Fitting a nanobody to a Haloferax DUSAM domain-containing protein

A tyrosine stands among the helices of this site, with nonpolar side chains on one hand and a histidine and several charged residues nearby. It belongs to a DUSAM domain-containing protein from Haloferax, of which our sequence may be a single domain. The binder is a nanobody. None of these designs has been made or assayed, so every structure and outcome here is a prediction.

Target: MTDAVDLPVRVRDALTAAFGDAREAIRSGDTETARECTEKASRILQHKVPPSPLKEQLKHGLAAVERTVADEPLVASEYLRLMKQLLDE

Starting nanobody: QVQLQESGGGLVQAGGSLRLSCAASGSTSSILLMGWYRQAPGKEREFVAGIFRSGSTNYADSVKGRFTISRDNDTVYLQMNSLKPEDTAVYYCAAFVFSPSPSGGASVYWGQGTQVTVSS

Numbering runs sequentially along each chain and follows no antibody scheme. The tyrosine is the target's Y79, and at the start the nanobody's CDR3 lays F96, F98 and A106 against it, while the loop's backbone hydrogen-bonds to the target's H60 and R67. CDR1, CDR2 and the framework cover the target's E78, R81, L82 and Q85. Each mutant is built on, and compared with, the best design so far, which I call the reference. Swaps always refer to the nanobody.

The first mutant combines F96N and S101V, both in CDR3, and scores below the reference. F96 had rested against the target's V75, E78 and Y79, whereas S101 only grazed H60. The mutant cannot be placed reliably on the target, so there are no new contacts to read. Trading an aromatic ring for a small polar amide is the likelier problem, but the swaps are not separated.

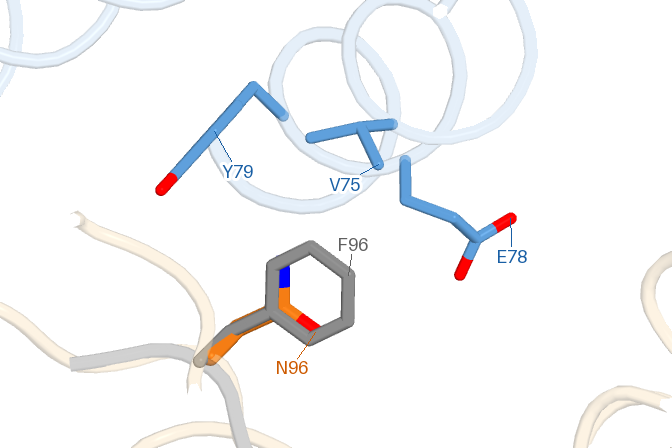
F96N near the target's V75, E78 and Y79, with the mutant laid onto the earlier pose; in the close-ups the old side chain is gray, the new one orange and target residues blue. The close-ups each come from a single predicted structure, whose polar contacts are dashed; the text goes by what most predictions agree on, which may be fewer bonds.

F52S in CDR2, together with G104L in CDR3, comes out behind in the prediction. The ring of F52 had covered the target's R81, L82 and Q85, and the backbone of G104 had hydrogen-bonded to H60. Again the model settles on no dependable arrangement. Serine gives up most of the ring's surface and leucine restricts a turn that glycine leaves free, so either could be responsible.

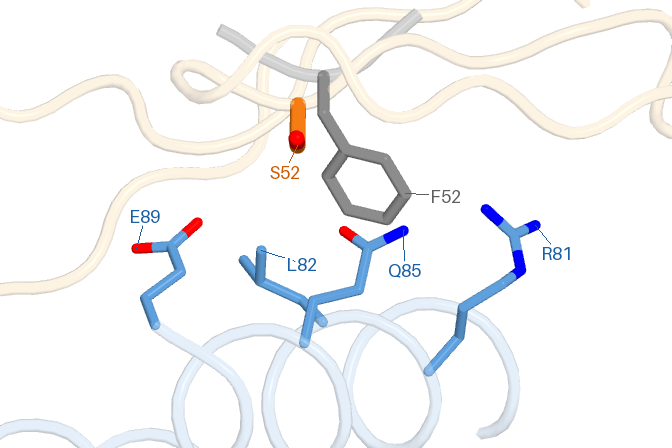
F52S with the target's R81, L82, Q85 and E89.

With F52R alone, the modelled interface improves greatly. The arginine gives up the ring's contacts with the target's R81 and L82, but lies along Q85 and hydrogen-bonds to it. CDR3 gains too: F96 reaches the target's L82, and the backbones of F98 and S101 bond to Q57 and H60, respectively. A long side chain with a polar tip suits a glutamine neighbour, though some of the benefit may come from the better seating of CDR3. This mutant becomes the reference.

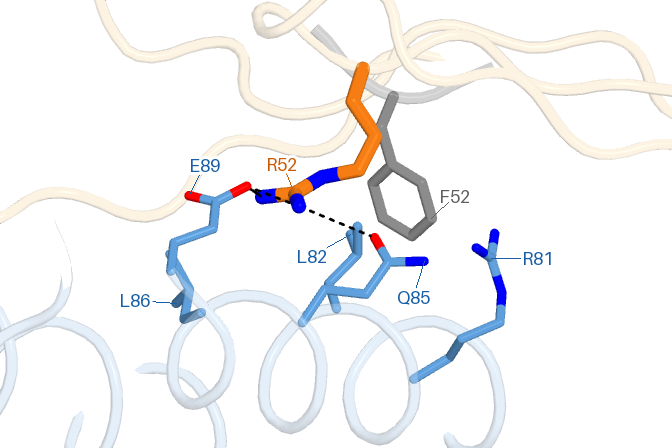
F52R with the target's R81, L82, Q85, L86 and E89.

R52K in CDR2, paired with P102S in CDR3, scores far below the reference. R52 had its hydrogen bond to the target's Q85, and P102 leaned on E56; the mutant has no trustworthy pose. Lysine keeps the charge but lacks arginine's flat, branched end, while serine loosens a backbone that proline holds fixed. This pair cannot tell us which matters more.

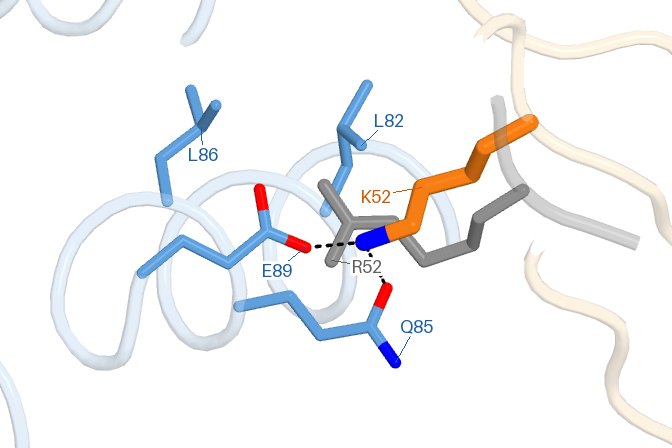
R52K with the target's L82, Q85, L86 and E89.

P102R, made on its own in CDR3, comes out far behind in the prediction. One might expect an arginine to pair with the target's E56, which the proline touches, yet the model no longer finds a convincing complex. I infer that the proline's compact ring, or the shape it gives the loop, is worth more than a possible salt bridge.

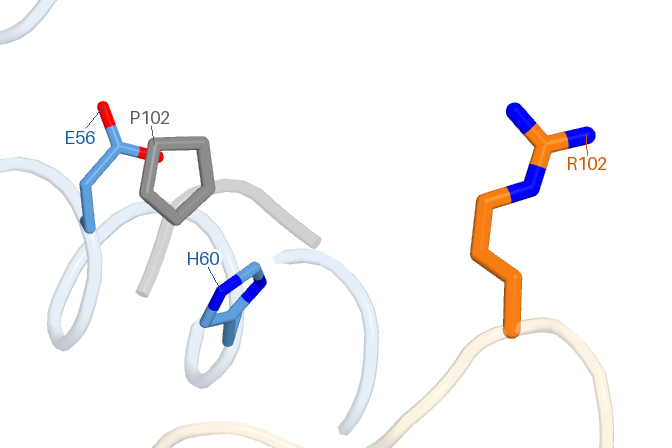
P102R near the target's E56 and H60, with the mutant laid onto the earlier pose.

When S99N and A106Q go into CDR3 together, the modelled interface deteriorates sharply. S99 had only skimmed the target's E56, Q57 and H60, but A106 sat against H60 with its backbone bonded to R67. The mutant's placement is too uncertain to interpret. Glutamine may be too large for the alanine's place, although the asparagine could equally be at fault.

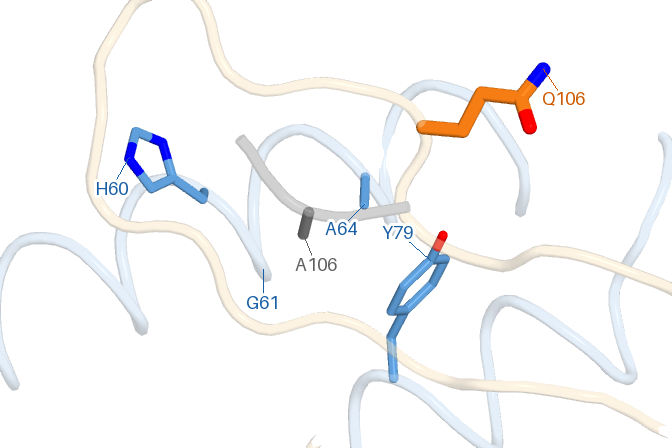
A106Q near the target's H60, G61, A64 and Y79, with the mutant laid onto the earlier pose.

The conservative CDR3 swap S107T scores below the reference. Serine had only a glancing contact with the target's Y79. The threonine's backbone now hydrogen-bonds to that tyrosine, and the nanobody's W110 comes to rest on the target's V75. These look like gains, so the contacts do not explain the result.

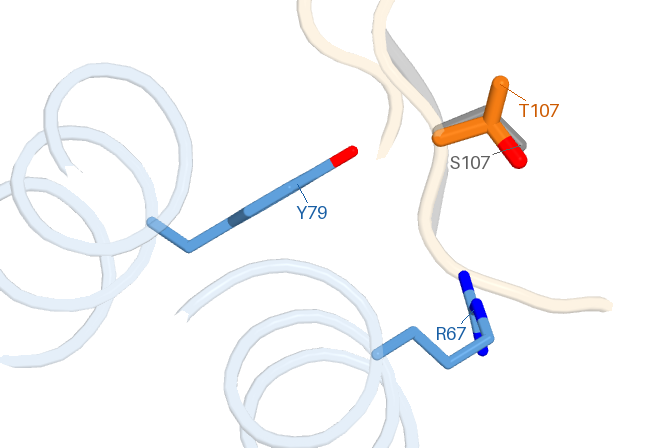
S107T with the target's R67 and Y79.

One position further along CDR3, V108P comes out far behind in the prediction. The valine had touched the target's V75 and made a backbone hydrogen bond to Y79, and with proline there is no reliable pose. Proline lacks a backbone NH and restricts the chain's angles, either of which could upset the way this stretch meets the tyrosine.

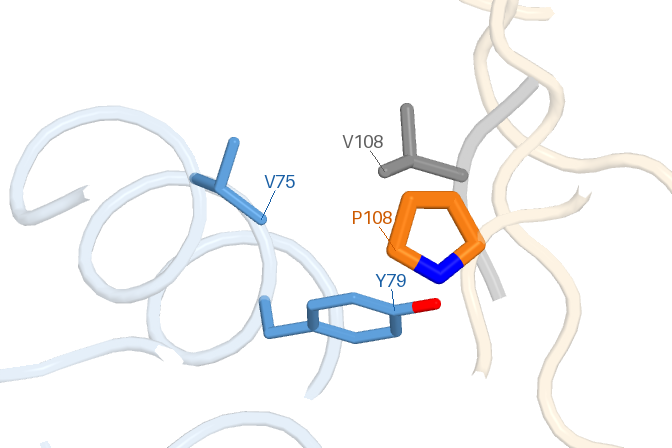
V108P with the target's V75 and Y79.

L33E, in CDR1, scores above the reference. The leucine had simply lain against the target's L82. Glutamate keeps that contact and adds a salt bridge to R81, at the price of bringing its charge near the target's E78. The salt bridge apparently outweighs the repulsion, and the carbon stem of glutamate can still do some of leucine's work. This is the new reference, carrying E33 and R52.

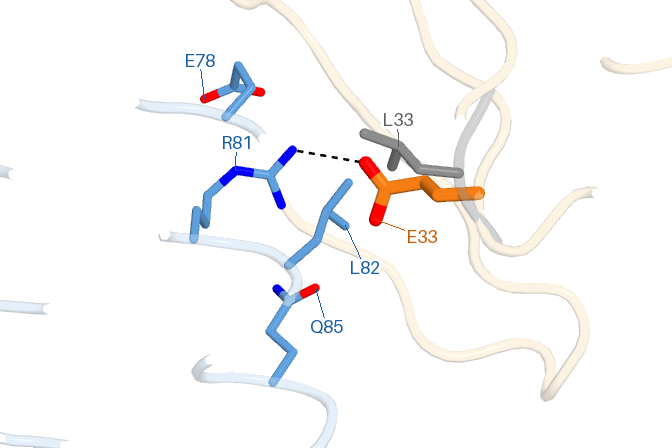
L33E with the target's E78, R81, L82 and Q85.

With G104R in CDR3, the modelled interface deteriorates. In this reference the glycine only brushes the target's H60, and the arginine finds no lasting partner at all. The backbone of S99 picks up a bond to H60, but S101 loses its own, F98 no longer lies against the target's Q57, and P102 leaves E56. The new side chain seems to rearrange the loop while contributing nothing itself.

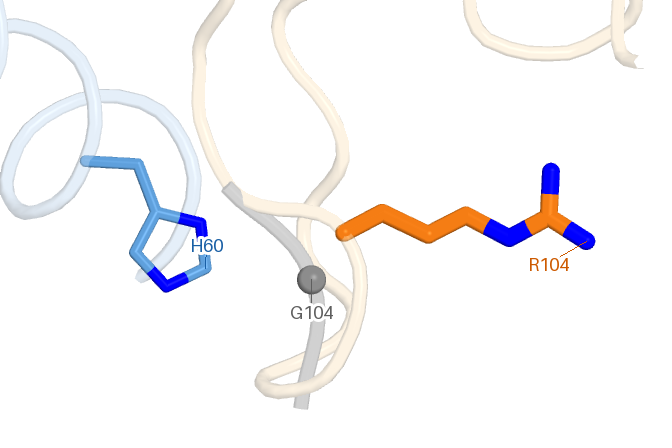
G104R with the target's H60.

The CDR3 pair S99N and S107N scores far below the reference. Both serines were marginal contacts, and both asparagines do more. N99 lies against the target's H60 and hydrogen-bonds to it. N107 touches A64 and Y79, bonds to R67, and bonds through its backbone to Y79, while V108 gains contact with the target's V75. However, F98 loses its backbone bond to the target's Q57, and P100 comes away from P53 and Q57. The new contacts may be bought by pulling the loop off that end of the site. S99N has now appeared in two mutants that fall far behind, but never alone.

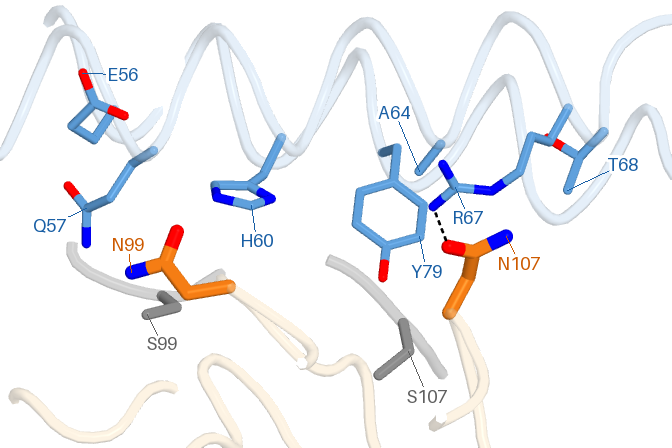
S107N and S99N with the target's E56, Q57, H60, A64, R67, T68 and Y79.

N58D in CDR2, combined with S107Q in CDR3, comes out ahead in the prediction. N58 had been only just within reach of the target's R81 and Q85, and the aspartate now forms a salt bridge with R81. Q107 merely grazes R67 and Y79, much as the serine grazed Y79. A second acid beside R81 is the natural explanation, though no mutant isolates it. Both swaps pass into the reference.

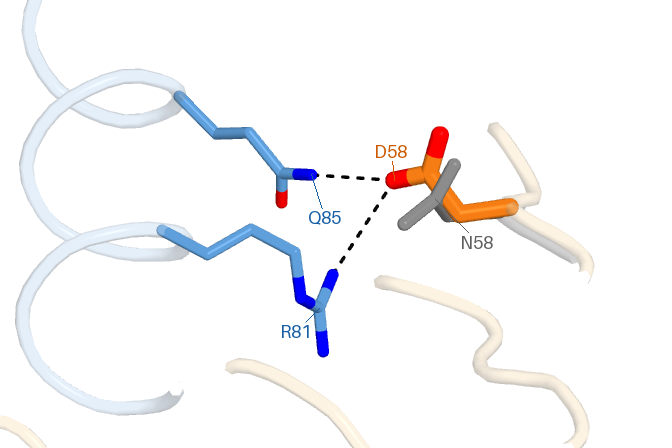
N58D with the target's R81 and Q85.

P102G in CDR3 scores below the reference. The complex still has a readable pose, but the proline's firm contact with the target's E56 dwindles to a light touch on E56 and H60. Since both a long side chain and none at all do worse here, the proline's ring and stiffness probably help to hold this part of the loop in place.

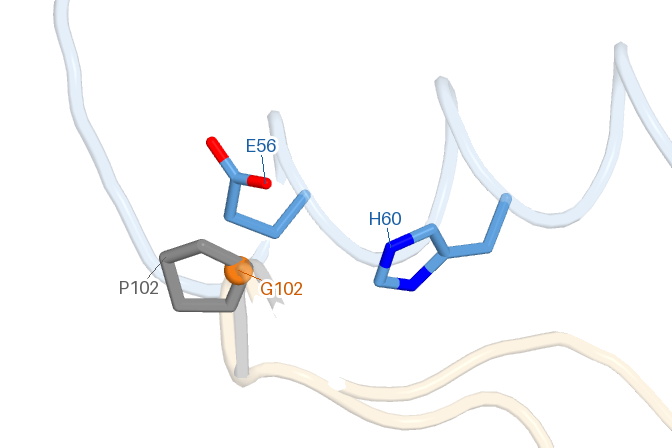
P102G with the target's E56 and H60.

G104F, also in CDR3, comes out behind in the prediction. In the current reference the glycine's backbone hydrogen-bonds to the target's H60, and phenylalanine keeps that bond without its ring finding a partner. Over in CDR1, L32 loses contact with the target's L82. That may reflect a small shift of the whole nanobody, but the local contacts offer little explanation.

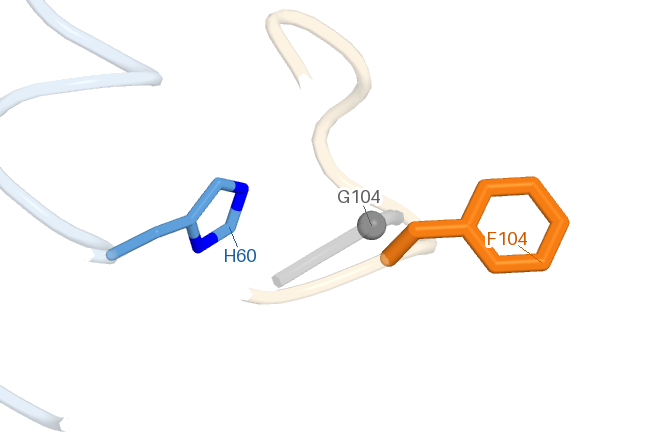
G104F with the target's H60.

R52F in CDR2, together with S99F in CDR3, scores about level with the reference. By now R52 lies against the target's Q85 without its earlier hydrogen bond, and close to the like charge of R81. The restored ring spreads over L82, Q85, L86 and E89, while F99 stays as marginal as the serine was. L32 leaves the target's L82 and G104 loses its bond to H60, but E33 is no longer close to E78. Gains and losses seem to cancel, so arginine at 52 is not essential in this setting. The reference stays as it is.

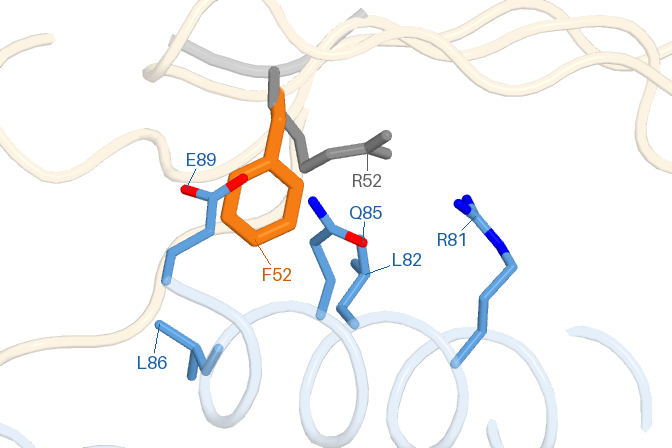
R52F with the target's R81, L82, Q85, L86 and E89.

With G104S in CDR3, the modelled interface deteriorates severely. The glycine's backbone bond to the target's H60 disappears, and the serine makes no steady contact. S101 also loses its bond to H60, P102 leaves the target's E56, and L32 leaves L86. New backbone bonds from V97 to the target's Y79 and from S99 to H60, and a contact between A106 and Y79, do not compensate. As even a small side chain is costly, I suspect the loop needs glycine's backbone freedom here.

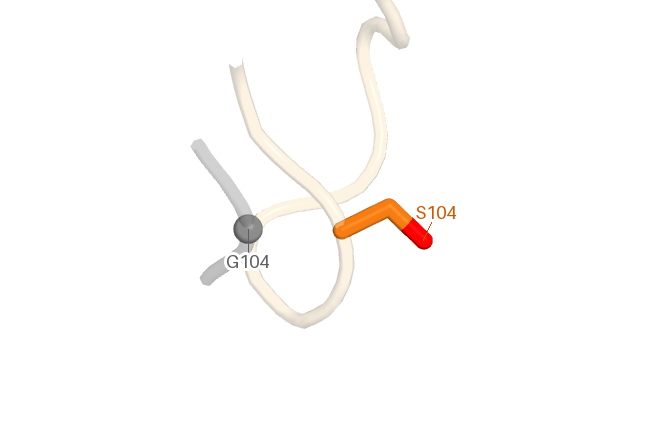
G104S, with the old binder laid onto the new pose and no target residue near enough to be drawn.

The best design is therefore the one carrying L33E, F52R, N58D and S107Q. It scores far above the starting nanobody, and its interface is predicted with confidence.

Final nanobody: QVQLQESGGGLVQAGGSLRLSCAASGSTSSILEMGWYRQAPGKEREFVAGIRRSGSTDYADSVKGRFTISRDNDTVYLQMNSLKPEDTAVYYCAAFVFSPSPSGGAQVYWGQGTQVTVSS

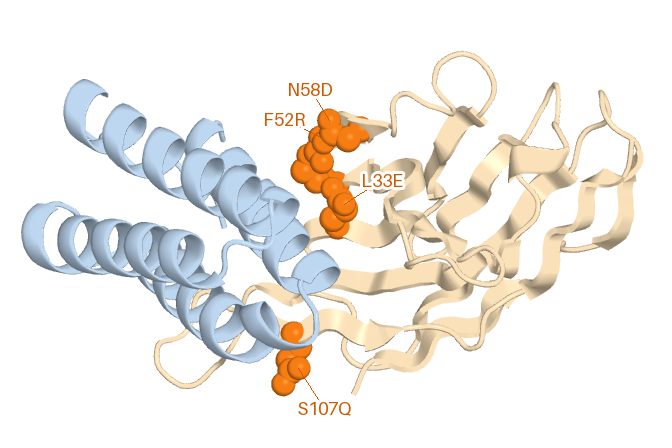
The whole final complex, with the target pale blue, the nanobody pale orange and the side chains that differ from the start shown as orange spheres.

The predictions favor a binder that covers the target's nonpolar patch with aromatic rings. F96 lies against the target's E78, Y79 and L82, and F98 spans Q57, G61, Y79, L82, M83 and L86, although neither ring was swapped alone. Beside them, the nanobody's L32 covers L82 and L86, and its framework residues Y37, R45 and F47 meet the target's L74, E78 and R81. The target's R81 favors acidic partners, glutamate at 33 and probably aspartate at 58. Near the target's Q85, position 52 does well with a large side chain: arginine gives a large early gain, and phenylalanine later draws level in the company of S99F.

The target's Q57, H60, R67 and Y79 take hydrogen bonds from the CDR3 backbone, so here the predictions favor preserving the loop's shape. That means keeping P100 against the target's P53 and Q57, along with proline at 102, glycine at 104, valine at 108 and probably alanine at 106. Glutamine is acceptable at 107, where threonine falls behind. Avoid side chains at 104 and proline at 108, and be wary of asparagine at 99 or any new contact that draws the loop away from the target's P53, E56 and Q57.